# Mutating an antibody Fv against an AlpA family phage regulatory protein

The target is an AlpA family phage regulatory protein from Rhodobacterales.

Target sequence (residues named without a prefix): MPEHYLADVQPAARYGVHRSTPWRWTKTDPTFPQPIILSPGCTRWKLSDIEAWEEQKAAPVGRETALRSSR

Starting Fv (heavy chain H:, light chain L:, each numbered sequentially): VH: EVQLQQSGAELVKPGASVKLSCTASGFSVRTDVIHWVKQRPEQGLEWIGRIYDGKDDTKYDPKFQGKATITADTSSNSAYLQLSSLTSEDTAVYYCSRFLLIIGLDYWGQGTLVTVSA VL: DIQMTQSPSSLSASLGGKVTITCKASQDLDDDVAWYQHKPGKGPRLLIHYASNLQPGIPSRFSGSGSGRDYSFSISNLEPEDIATYYCLQIYSDLTFGGGTKLEIK

The two are predicted to dock like this:
């Protein structure tokens, strides 16, 4: 499948946090996926990395599990 | 079911070292972050540090740098807290806990009492 | 380093009453605050995450609110089982606990 690249507003909306928060997580949390530089001034997250990160959580009882259960 | 099982109480002499264990079930220490927290008698909770074994990534509160060493072993699904050069100030209950972004420390071990007595 | 100032350090209240505990941070936290209940002999119990979200299985008489630097936690309809020490925790950058609030029921 083709890769999808997410701007900061997209993971922020996905998790219900401020658009600056995914950037902060890349510096403060060792588990959160690092974005990649596609070109100068264009840094994005790979959707596949985000999904892999979500799937690696053994007991996702936080927002991800709650969101999936509520859908 | 997520659980964290900690090793038993320790009675140790000043100047010694002790190594506490925290074994996870229901999740992997390779994929989730383990934190350690200290509580002295009649005192509040203090963050010691954390480890993410998936990237060999550790971090400590500056107050515990040089005092605490956090390690993990993916094969036993365990994290460890080693305390060196023990003093009476190290007498406390030590907790391990799992961290999730946004949520915080959601599952905790039962705590391990360390008593440092001359 | 982020400082968390929790007030008051102790409380005494009547059954069925309401108490409110506050935490003030040294900087904005973007709601990255959790609230914990701690009873002797047990690990702390997570009650509220992301400032106001109640954890599954926690009674609705527990609530959290606030934003920026100022966060509040309340227990209404106090029950004997609520005797405990309560802590805020910031998870914005590293972790910092508030000093704790010891709740007694008279």
């Amino acid at each position: 499948m083709p890769e999808h690249y997410l701007a900061d507003v997209q993971p922020a909306a996905r998790y219900g946090v401020h658009r600056s928060t995914p950037w902060r997580w890349t510096k403060t949390d060792p588990t959160f996926p690092q974005p990649i530089i596609l070109s100068p001034g264009c840094t994005r997250w790979k959707l596949s990395d985000i999904e892999a990160w979500e799937e690696q959580k053994a007991a996702p009882v936080g927002r991800e599990t709650a969101l999936r259960s509520s859908r | 079911e997520v659980q964290l099982q900690q090793s038993g109480a320790e009675l140790v002499k000043p100047g010694a070292s002790v190594k506490l264990s925290c074994t996870a079930s229901g999740f992997s220490v390779r994929t989730d972050v383990i934190h350690w927290v200290k509580q002295r008698p009649e005192q509040g909770l203090e963050w010691i540090g954390r480890i993410y074994d998936g990237k060999d990534d550790t971090k400590y509160d500056p107050k515990f740098q040089g005092k605490a060493t956090i390690t993990a072993d993916t094969s036993s699904n365990s994290a460890y807290l080693q305390l060196s050069s023990l003093t009476s100030e190290d007498t406390a209950v030590y907790y391990c806990s799992r961290f999730l972004l946004i949520i915080g420390l959601d599952y905790w071990g039962q705590g391990t009492l360390v008593t440092v007595s001359a | 380093d982020i400082q968390m100032t929790q007030s008051p350090s102790s409380l005494s209240a009547s059954l069925g009453g309401k108490v409110t505990i506050t935490c003030k941070a040294s900087q904005d936290l973007d709601d990255d605050v959790a609230w914990y209940q701690h009873k002797p002999g047990k690990g702390p119990r997570l009650l509220i995450h992301y400032a106001s979200n109640l954890q599954p299985g926690i009674p609705s008489r527990f609530s959290g609110s606030g934003s920026g630097r100022d966060y509040s936690f309340s227990i209404s309809n106090l029950e004997p089982e609520d005797i405990a020490t309560y802590y805020c925790l910031q998870i914005y950058s590293d972790l910092t606990f508030g000093g704790g609030t010891k709740l007694e029921i008279k």

All structures and binding outcomes here are computed predictions, not measurements.

## Step 1: H:V33A, L:D32G, L:Y50P

H:Val33 rests on Pro30, L:Asp32 forms a salt bridge with Arg24, and L:Tyr50 lies against Val17. What happens when they become alanine, glycine and proline?

The variant underperforms the starting design in silico and is dropped. It cannot be placed reliably on the target. Trimming contact side chains and removing a charge may both contribute.

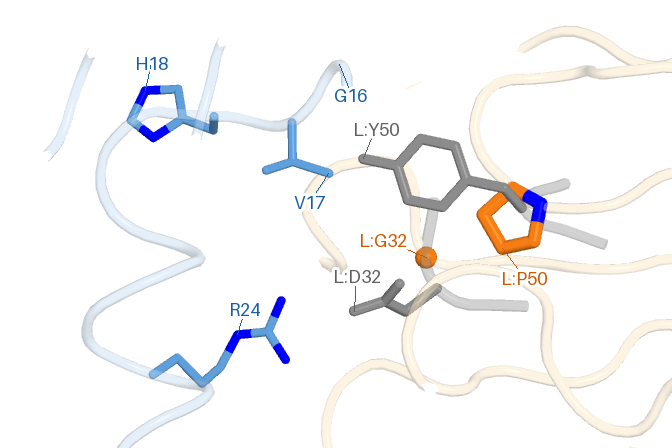
L:Y50P and L:D32G, with old side chains in gray, new ones in orange, and target residues Val17, His18 and Arg24 in blue. Dashes in these pictures mark polar contacts in a single prediction; the discussion ignores those that don't recur across predictions.

## Step 2: H:T31H, H:I102P, L:D30E

H:Thr31 touches Gln56; H:Ile102 meets Tyr15, Val17 and Trp25; L:Asp30 contacts His18 and pairs with Arg24. How do histidine, proline and glutamate compare?

Predicted binding is stronger, making this the running best. H:His31 keeps Gln56 and adds a backbone hydrogen bond to Lys57, while H:Pro102 retains only Trp25. The longer L:Glu30 keeps both partners and hydrogen-bonds to Ser20, and L:Tyr50 gains His18. The added bonds may explain the gain, though no mutation is isolated.

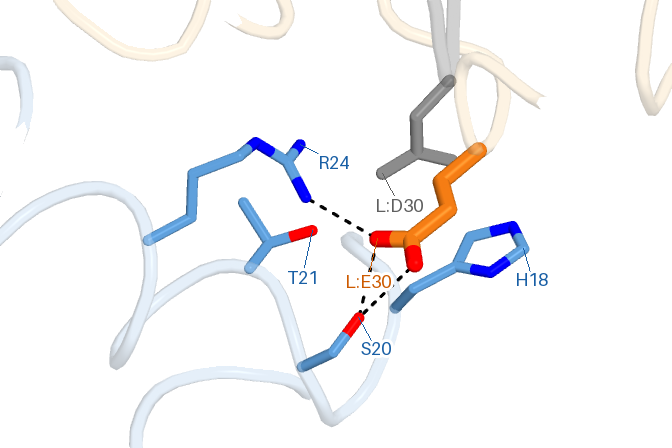
L:D30E with His18, Ser20 and Arg24.

## Step 3: H:H31R, L:E30D, L:D32E

H:His31 contacts Gln56 and Lys57, and both light-chain acids pair with Arg24. What follows from substituting arginine and swapping the acids' lengths?

Predicted binding weakens, so the running best stands. H:Arg31 makes backbone hydrogen bonds to Gln56 and Lys57, both salt bridges persist, L:Glu32 bonds to Trp25, and H:Leu100 reaches Arg63. L:Tyr50 loses His18, but the contacts do not clearly explain the result.

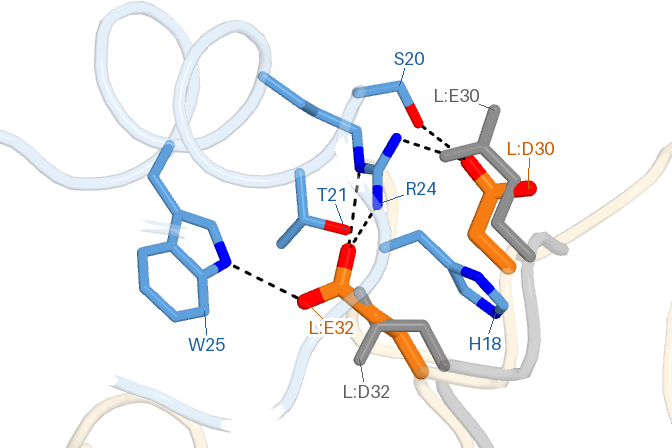
L:E30D and L:D32E with His18, Ser20, Arg24 and Trp25.

## Step 4: H:D32F

H:Asp32, in CDR-H1, forms a salt bridge with Lys57 on a target helix. How does uncharged phenylalanine fare?

It outperforms the running best in silico and is carried forward. The ring lies against Lys57. Lysine has a long hydrocarbon stem, and covering it may be worth more than a charge pair that must compete with water.

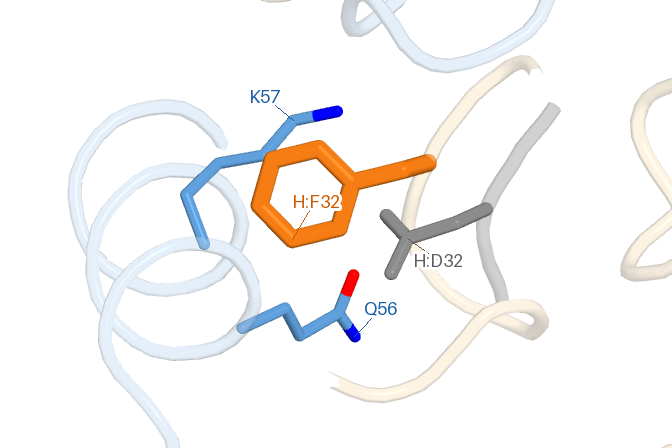
H:D32F beside Gln56 and Lys57.

## Step 5: H:S28T, H:L101Q, L:S93D

H:Ser28 grazes Val61, L:Ser93 grazes Thr28, and H:Leu101 of CDR-H3 sits among Trp25, Asp29, Phe32 and Trp53. What do threonine at H:28, aspartate at L:93 and glutamine at H:101 bring?

Together they strengthen predicted binding and join the running best. H:Gln101 hydrogen-bonds to Trp25 and Asp29 while still resting on both tryptophans. H:Thr28 bonds to the Gly62 backbone, L:Asp93 settles against Thr28, and H:Pro102 gains Val17. Glutamine plausibly suits a partly aromatic, partly polar site, but the gain belongs to the set.

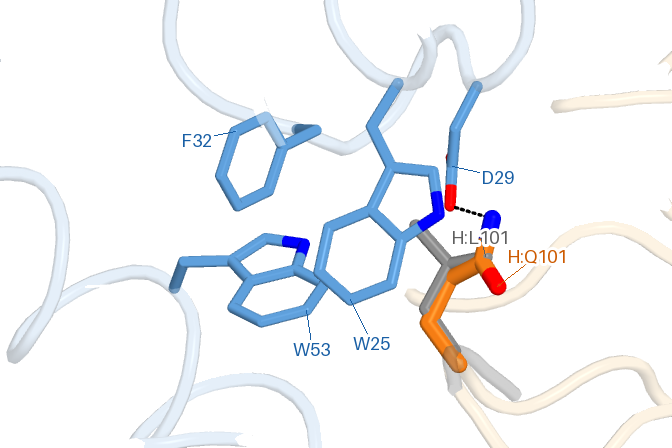
H:L101Q among Trp25, Asp29, Phe32 and Trp53.

## Step 6: H:F27Y, L:E30A, L:D32L

H:Phe27 skims Val61. L:Glu30 contacts His18 and Ser20 and, like L:Asp32, pairs with Arg24. What if the ring gains a hydroxyl and both acids turn nonpolar?

Predicted binding is far weaker, and the mutations are discarded. No dependable binding geometry emerges. Depriving Arg24 of both acidic partners is a likely cause.

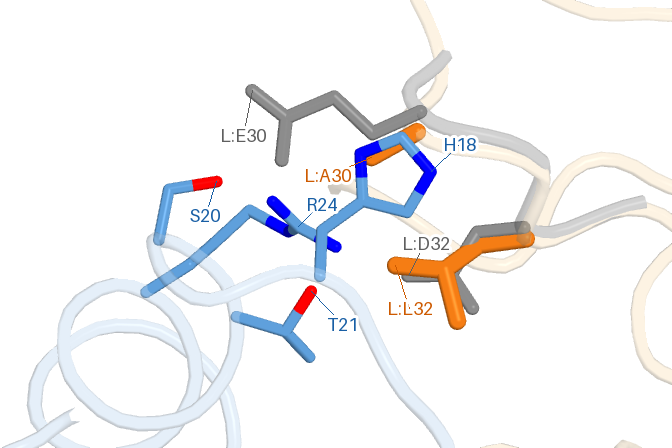
L:E30A and L:D32L overlaid on the earlier design's pose, with His18, Ser20 and Arg24.

## Step 7: L:D32N

L:Asp32, in CDR-L1, pairs with Arg24. What does asparagine, similar in shape but neutral, do here?

It underperforms in silico, so aspartate stays. The salt bridge gives way to a glancing contact with Arg24. Since size hardly changes, the charge itself appears to matter.

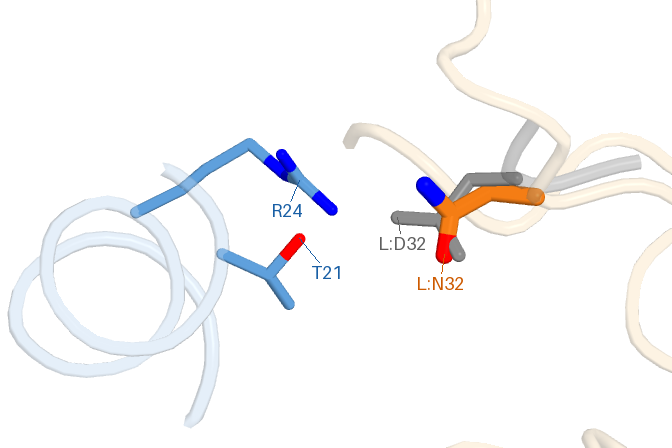
L:D32N near Thr21 and Arg24.

## Step 8: H:H31Y

H:His31 lies against Gln56, now also bonding to that residue's backbone, and its own backbone bonds to Lys57. How does tyrosine compare?

Predicted binding is essentially unchanged, and histidine is retained. Tyrosine loses the Gln56 hydrogen bond but keeps the other contacts, suggesting that either ring serves.

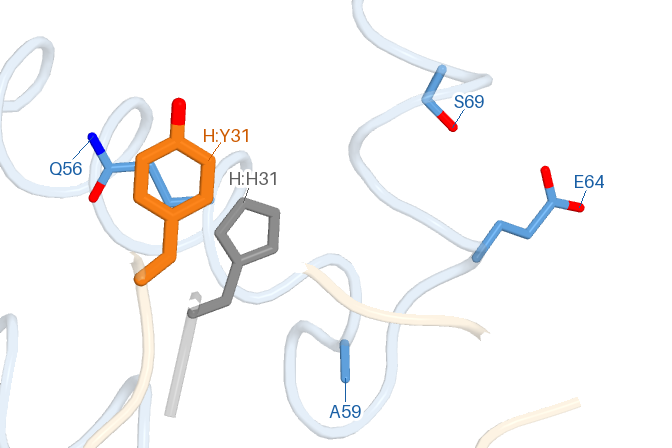
H:H31Y with Gln56, Ala59, Glu64 and Ser69.

## Step 9: H:T28Q, L:E30H, L:Y92E

H:Thr28 bonds to Gly62, L:Glu30 pairs with Arg24, and L:Tyr92 of CDR-L3 holds Arg24 through packing and a backbone hydrogen bond. What comes of glutamine, histidine and glutamate?

This combination underperforms by a wide margin in silico and is set aside. The binder shifts: L:Glu92 forms a salt bridge and L:His30 a hydrogen bond with Arg24, but L:Asp32 loses its bridge. The Gly62 and Ser20 bonds and the Thr28 packing also go. The relocated charge apparently cannot offset these losses.

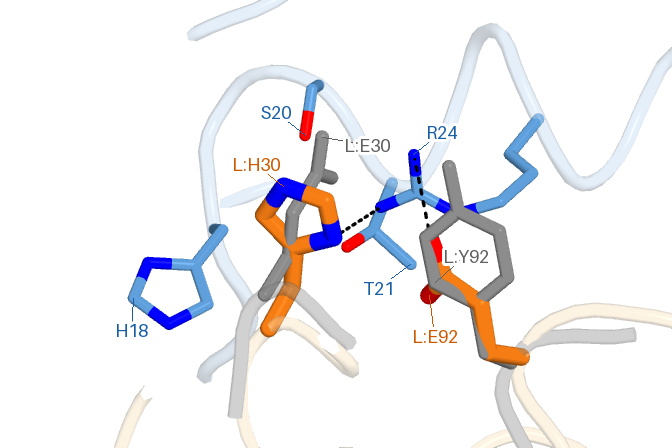
L:E30H and L:Y92E with His18, Ser20 and Arg24.

## Step 10: H:G26D, L:E30M, L:Y92H

H:Gly26 brushes Val61, L:Glu30 engages His18, Ser20 and Arg24, and L:Tyr92 flanks Arg24. How do aspartate, methionine and histidine perform?

The running best stays, as predicted binding is weaker. H:Asp26 only skims Pro60 and Val61, and L:His92 still contacts and bonds to Arg24. L:Met30 keeps just His18, and L:Asp93 loses Thr28. Losing glutamate's polar contacts probably contributes.

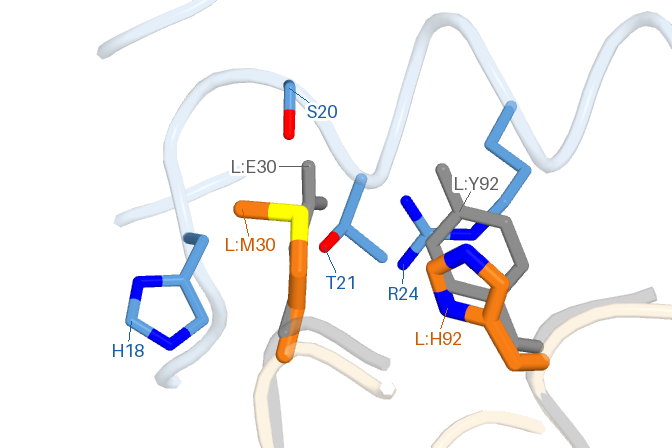
L:E30M and L:Y92H beside His18, Ser20 and Arg24.

## Step 11: H:R50G

H:Arg50, in CDR-H2, presses against Pro30 in a target loop. What is the effect of removing its side chain?

Predicted binding becomes much weaker, so arginine remains. With no trustworthy model of the complex, the reason is uncertain: arginine may help cradle Pro30 or support neighboring antibody loops.

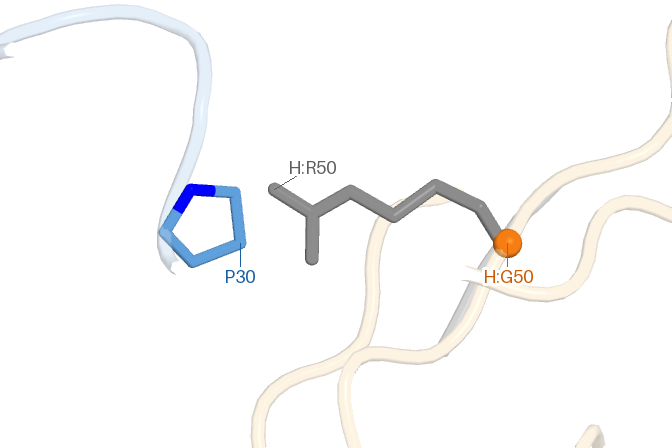
H:R50G overlaid on the earlier design's pose, with Pro30.

## Step 12: H:Q101G

H:Gln101 bonds to Trp25 and Asp29 and lies against Trp25 and Trp53. How does glycine fare?

In silico it greatly underperforms the running best and is not kept. Glycine hardly reaches Trp25 and Asp29, while H:Pro102 trades Val17 for Trp53. The lost packing and hydrogen bonds probably matter, and the loop may also loosen.

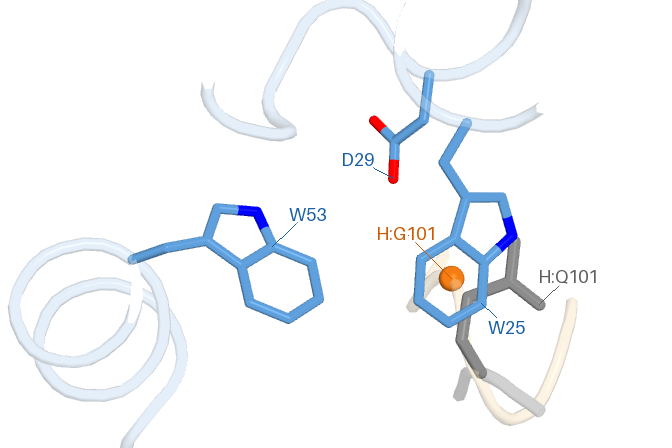
H:Q101G with Trp25, Asp29 and Trp53.

## Step 13: H:G26W

H:Gly26 makes only marginal contact with Val61. What happens with tryptophan in its place?

Glycine is kept, because predicted binding is far weaker. The variant has no reliable placement, so contacts offer no explanation. The large ring may crowd its surroundings, or the backbone may need glycine's flexibility.

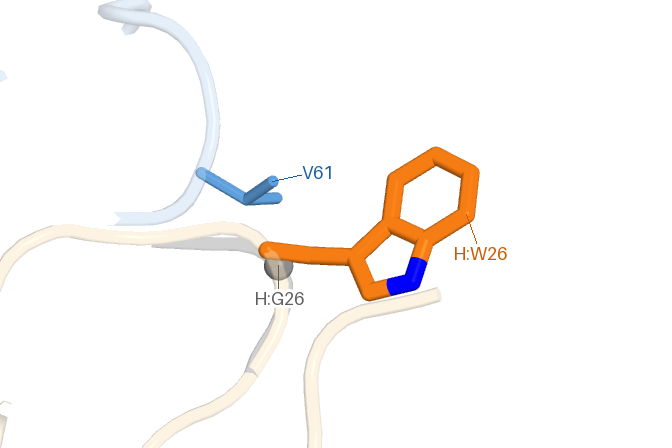
H:G26W overlaid on the earlier design's pose, with Val61.

## Step 14: L:L29W, L:E30Y, L:Y92D

L:Leu29 grazes Arg24, L:Glu30 pairs with it, and L:Tyr92 lies against it. What do tryptophan, tyrosine and aspartate change?

The variant underperforms in silico and is dropped. L:Trp29 leans on Arg24, but L:Tyr30 keeps only His18, L:Asp92 scarcely reaches Arg24 or Thr28, and H:Pro102 loses Val17. The extra aromatic contact seems not to replace the polar bonds around Arg24.

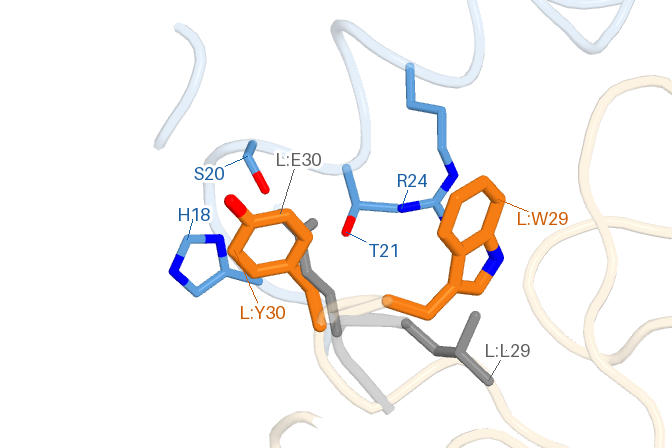
L:E30Y and L:L29W near His18, Ser20 and Arg24.

## Step 15: H:Q101A, L:E30Q, L:Y92M

H:Gln101 bonds to Trp25 and Asp29, while L:Glu30 and L:Tyr92 hold Arg24. How do alanine, glutamine and methionine compare?

Predicted binding is weaker, leaving the running best in place. H:Ala101 touches both tryptophans without hydrogen bonds. L:Gln30 bonds to Ser20 and Arg24 without a salt bridge, and L:Met92 meets Arg24 without the backbone bond. Packing largely survives, which points to the polar losses collectively.

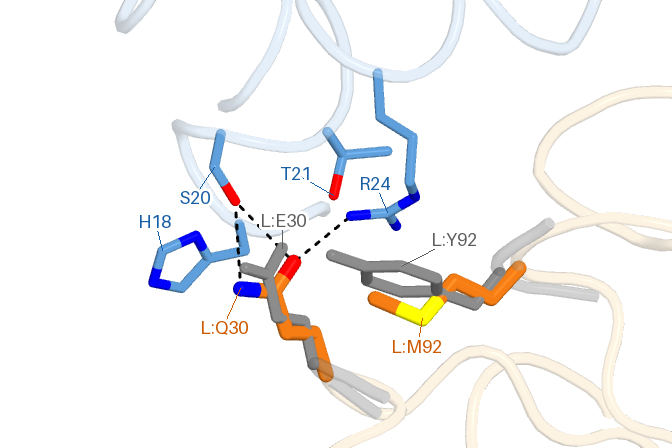
L:E30Q and L:Y92M with His18, Ser20 and Arg24.

## The resulting design

The overall best is the design from step 5, carrying H:S28T, H:T31H, H:D32F, H:L101Q, H:I102P, L:D30E and L:S93D. It far outperforms the starting design in silico, and its interface is predicted with moderate confidence.

Final sequence: VH: EVQLQQSGAELVKPGASVKLSCTASGFTVRHFVIHWVKQRPEQGLEWIGRIYDGKDDTKYDPKFQGKATITADTSSNSAYLQLSSLTSEDTAVYYCSRFLQPIGLDYWGQGTLVTVSA VL: DIQMTQSPSSLSASLGGKVTITCKASQDLEDDVAWYQHKPGKGPRLLIHYASNLQPGIPSRFSGSGSGRDYSFSISNLEPEDIATYYCLQIYDDLTFGGGTKLEIK

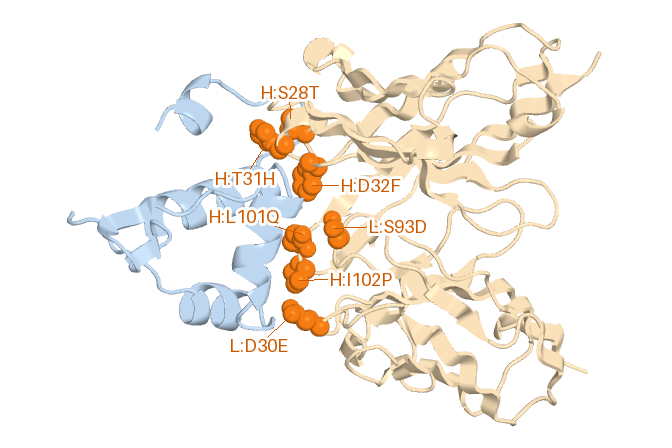
The whole final complex, with the target in pale blue, the binder in pale orange, and side chains that differ from the start as orange spheres.

## What this target wants from a binder

Around Arg24, the predictions favor glutamate at L:30, aspartate at L:32 and tyrosine at L:92. The evidence is cleanest for L:Asp32, since the others change only in combinations.

At Trp25, Asp29 and Trp53, they favor H:Gln101, which both packs and hydrogen-bonds, with H:Pro102 alongside. Pro30 is best served by keeping H:Arg50, which surrounds it together with H:Val33, H:Tyr52, H:Lys55 and H:Asp57. Along Gln56 and Lys57, rings do well: histidine or tyrosine at H:31, and phenylalanine over aspartate at H:32. Nearby, H:Thr28 supplies a bond to the Gly62 backbone.

The predictions disfavor neutralizing the acids facing Arg24, reducing H:50 or H:101 to glycine, and placing tryptophan at H:26. They also suggest judging each salt bridge in its setting: the one from L:Asp32 to Arg24 is worth keeping, while the one to Lys57 is better traded for aromatic packing.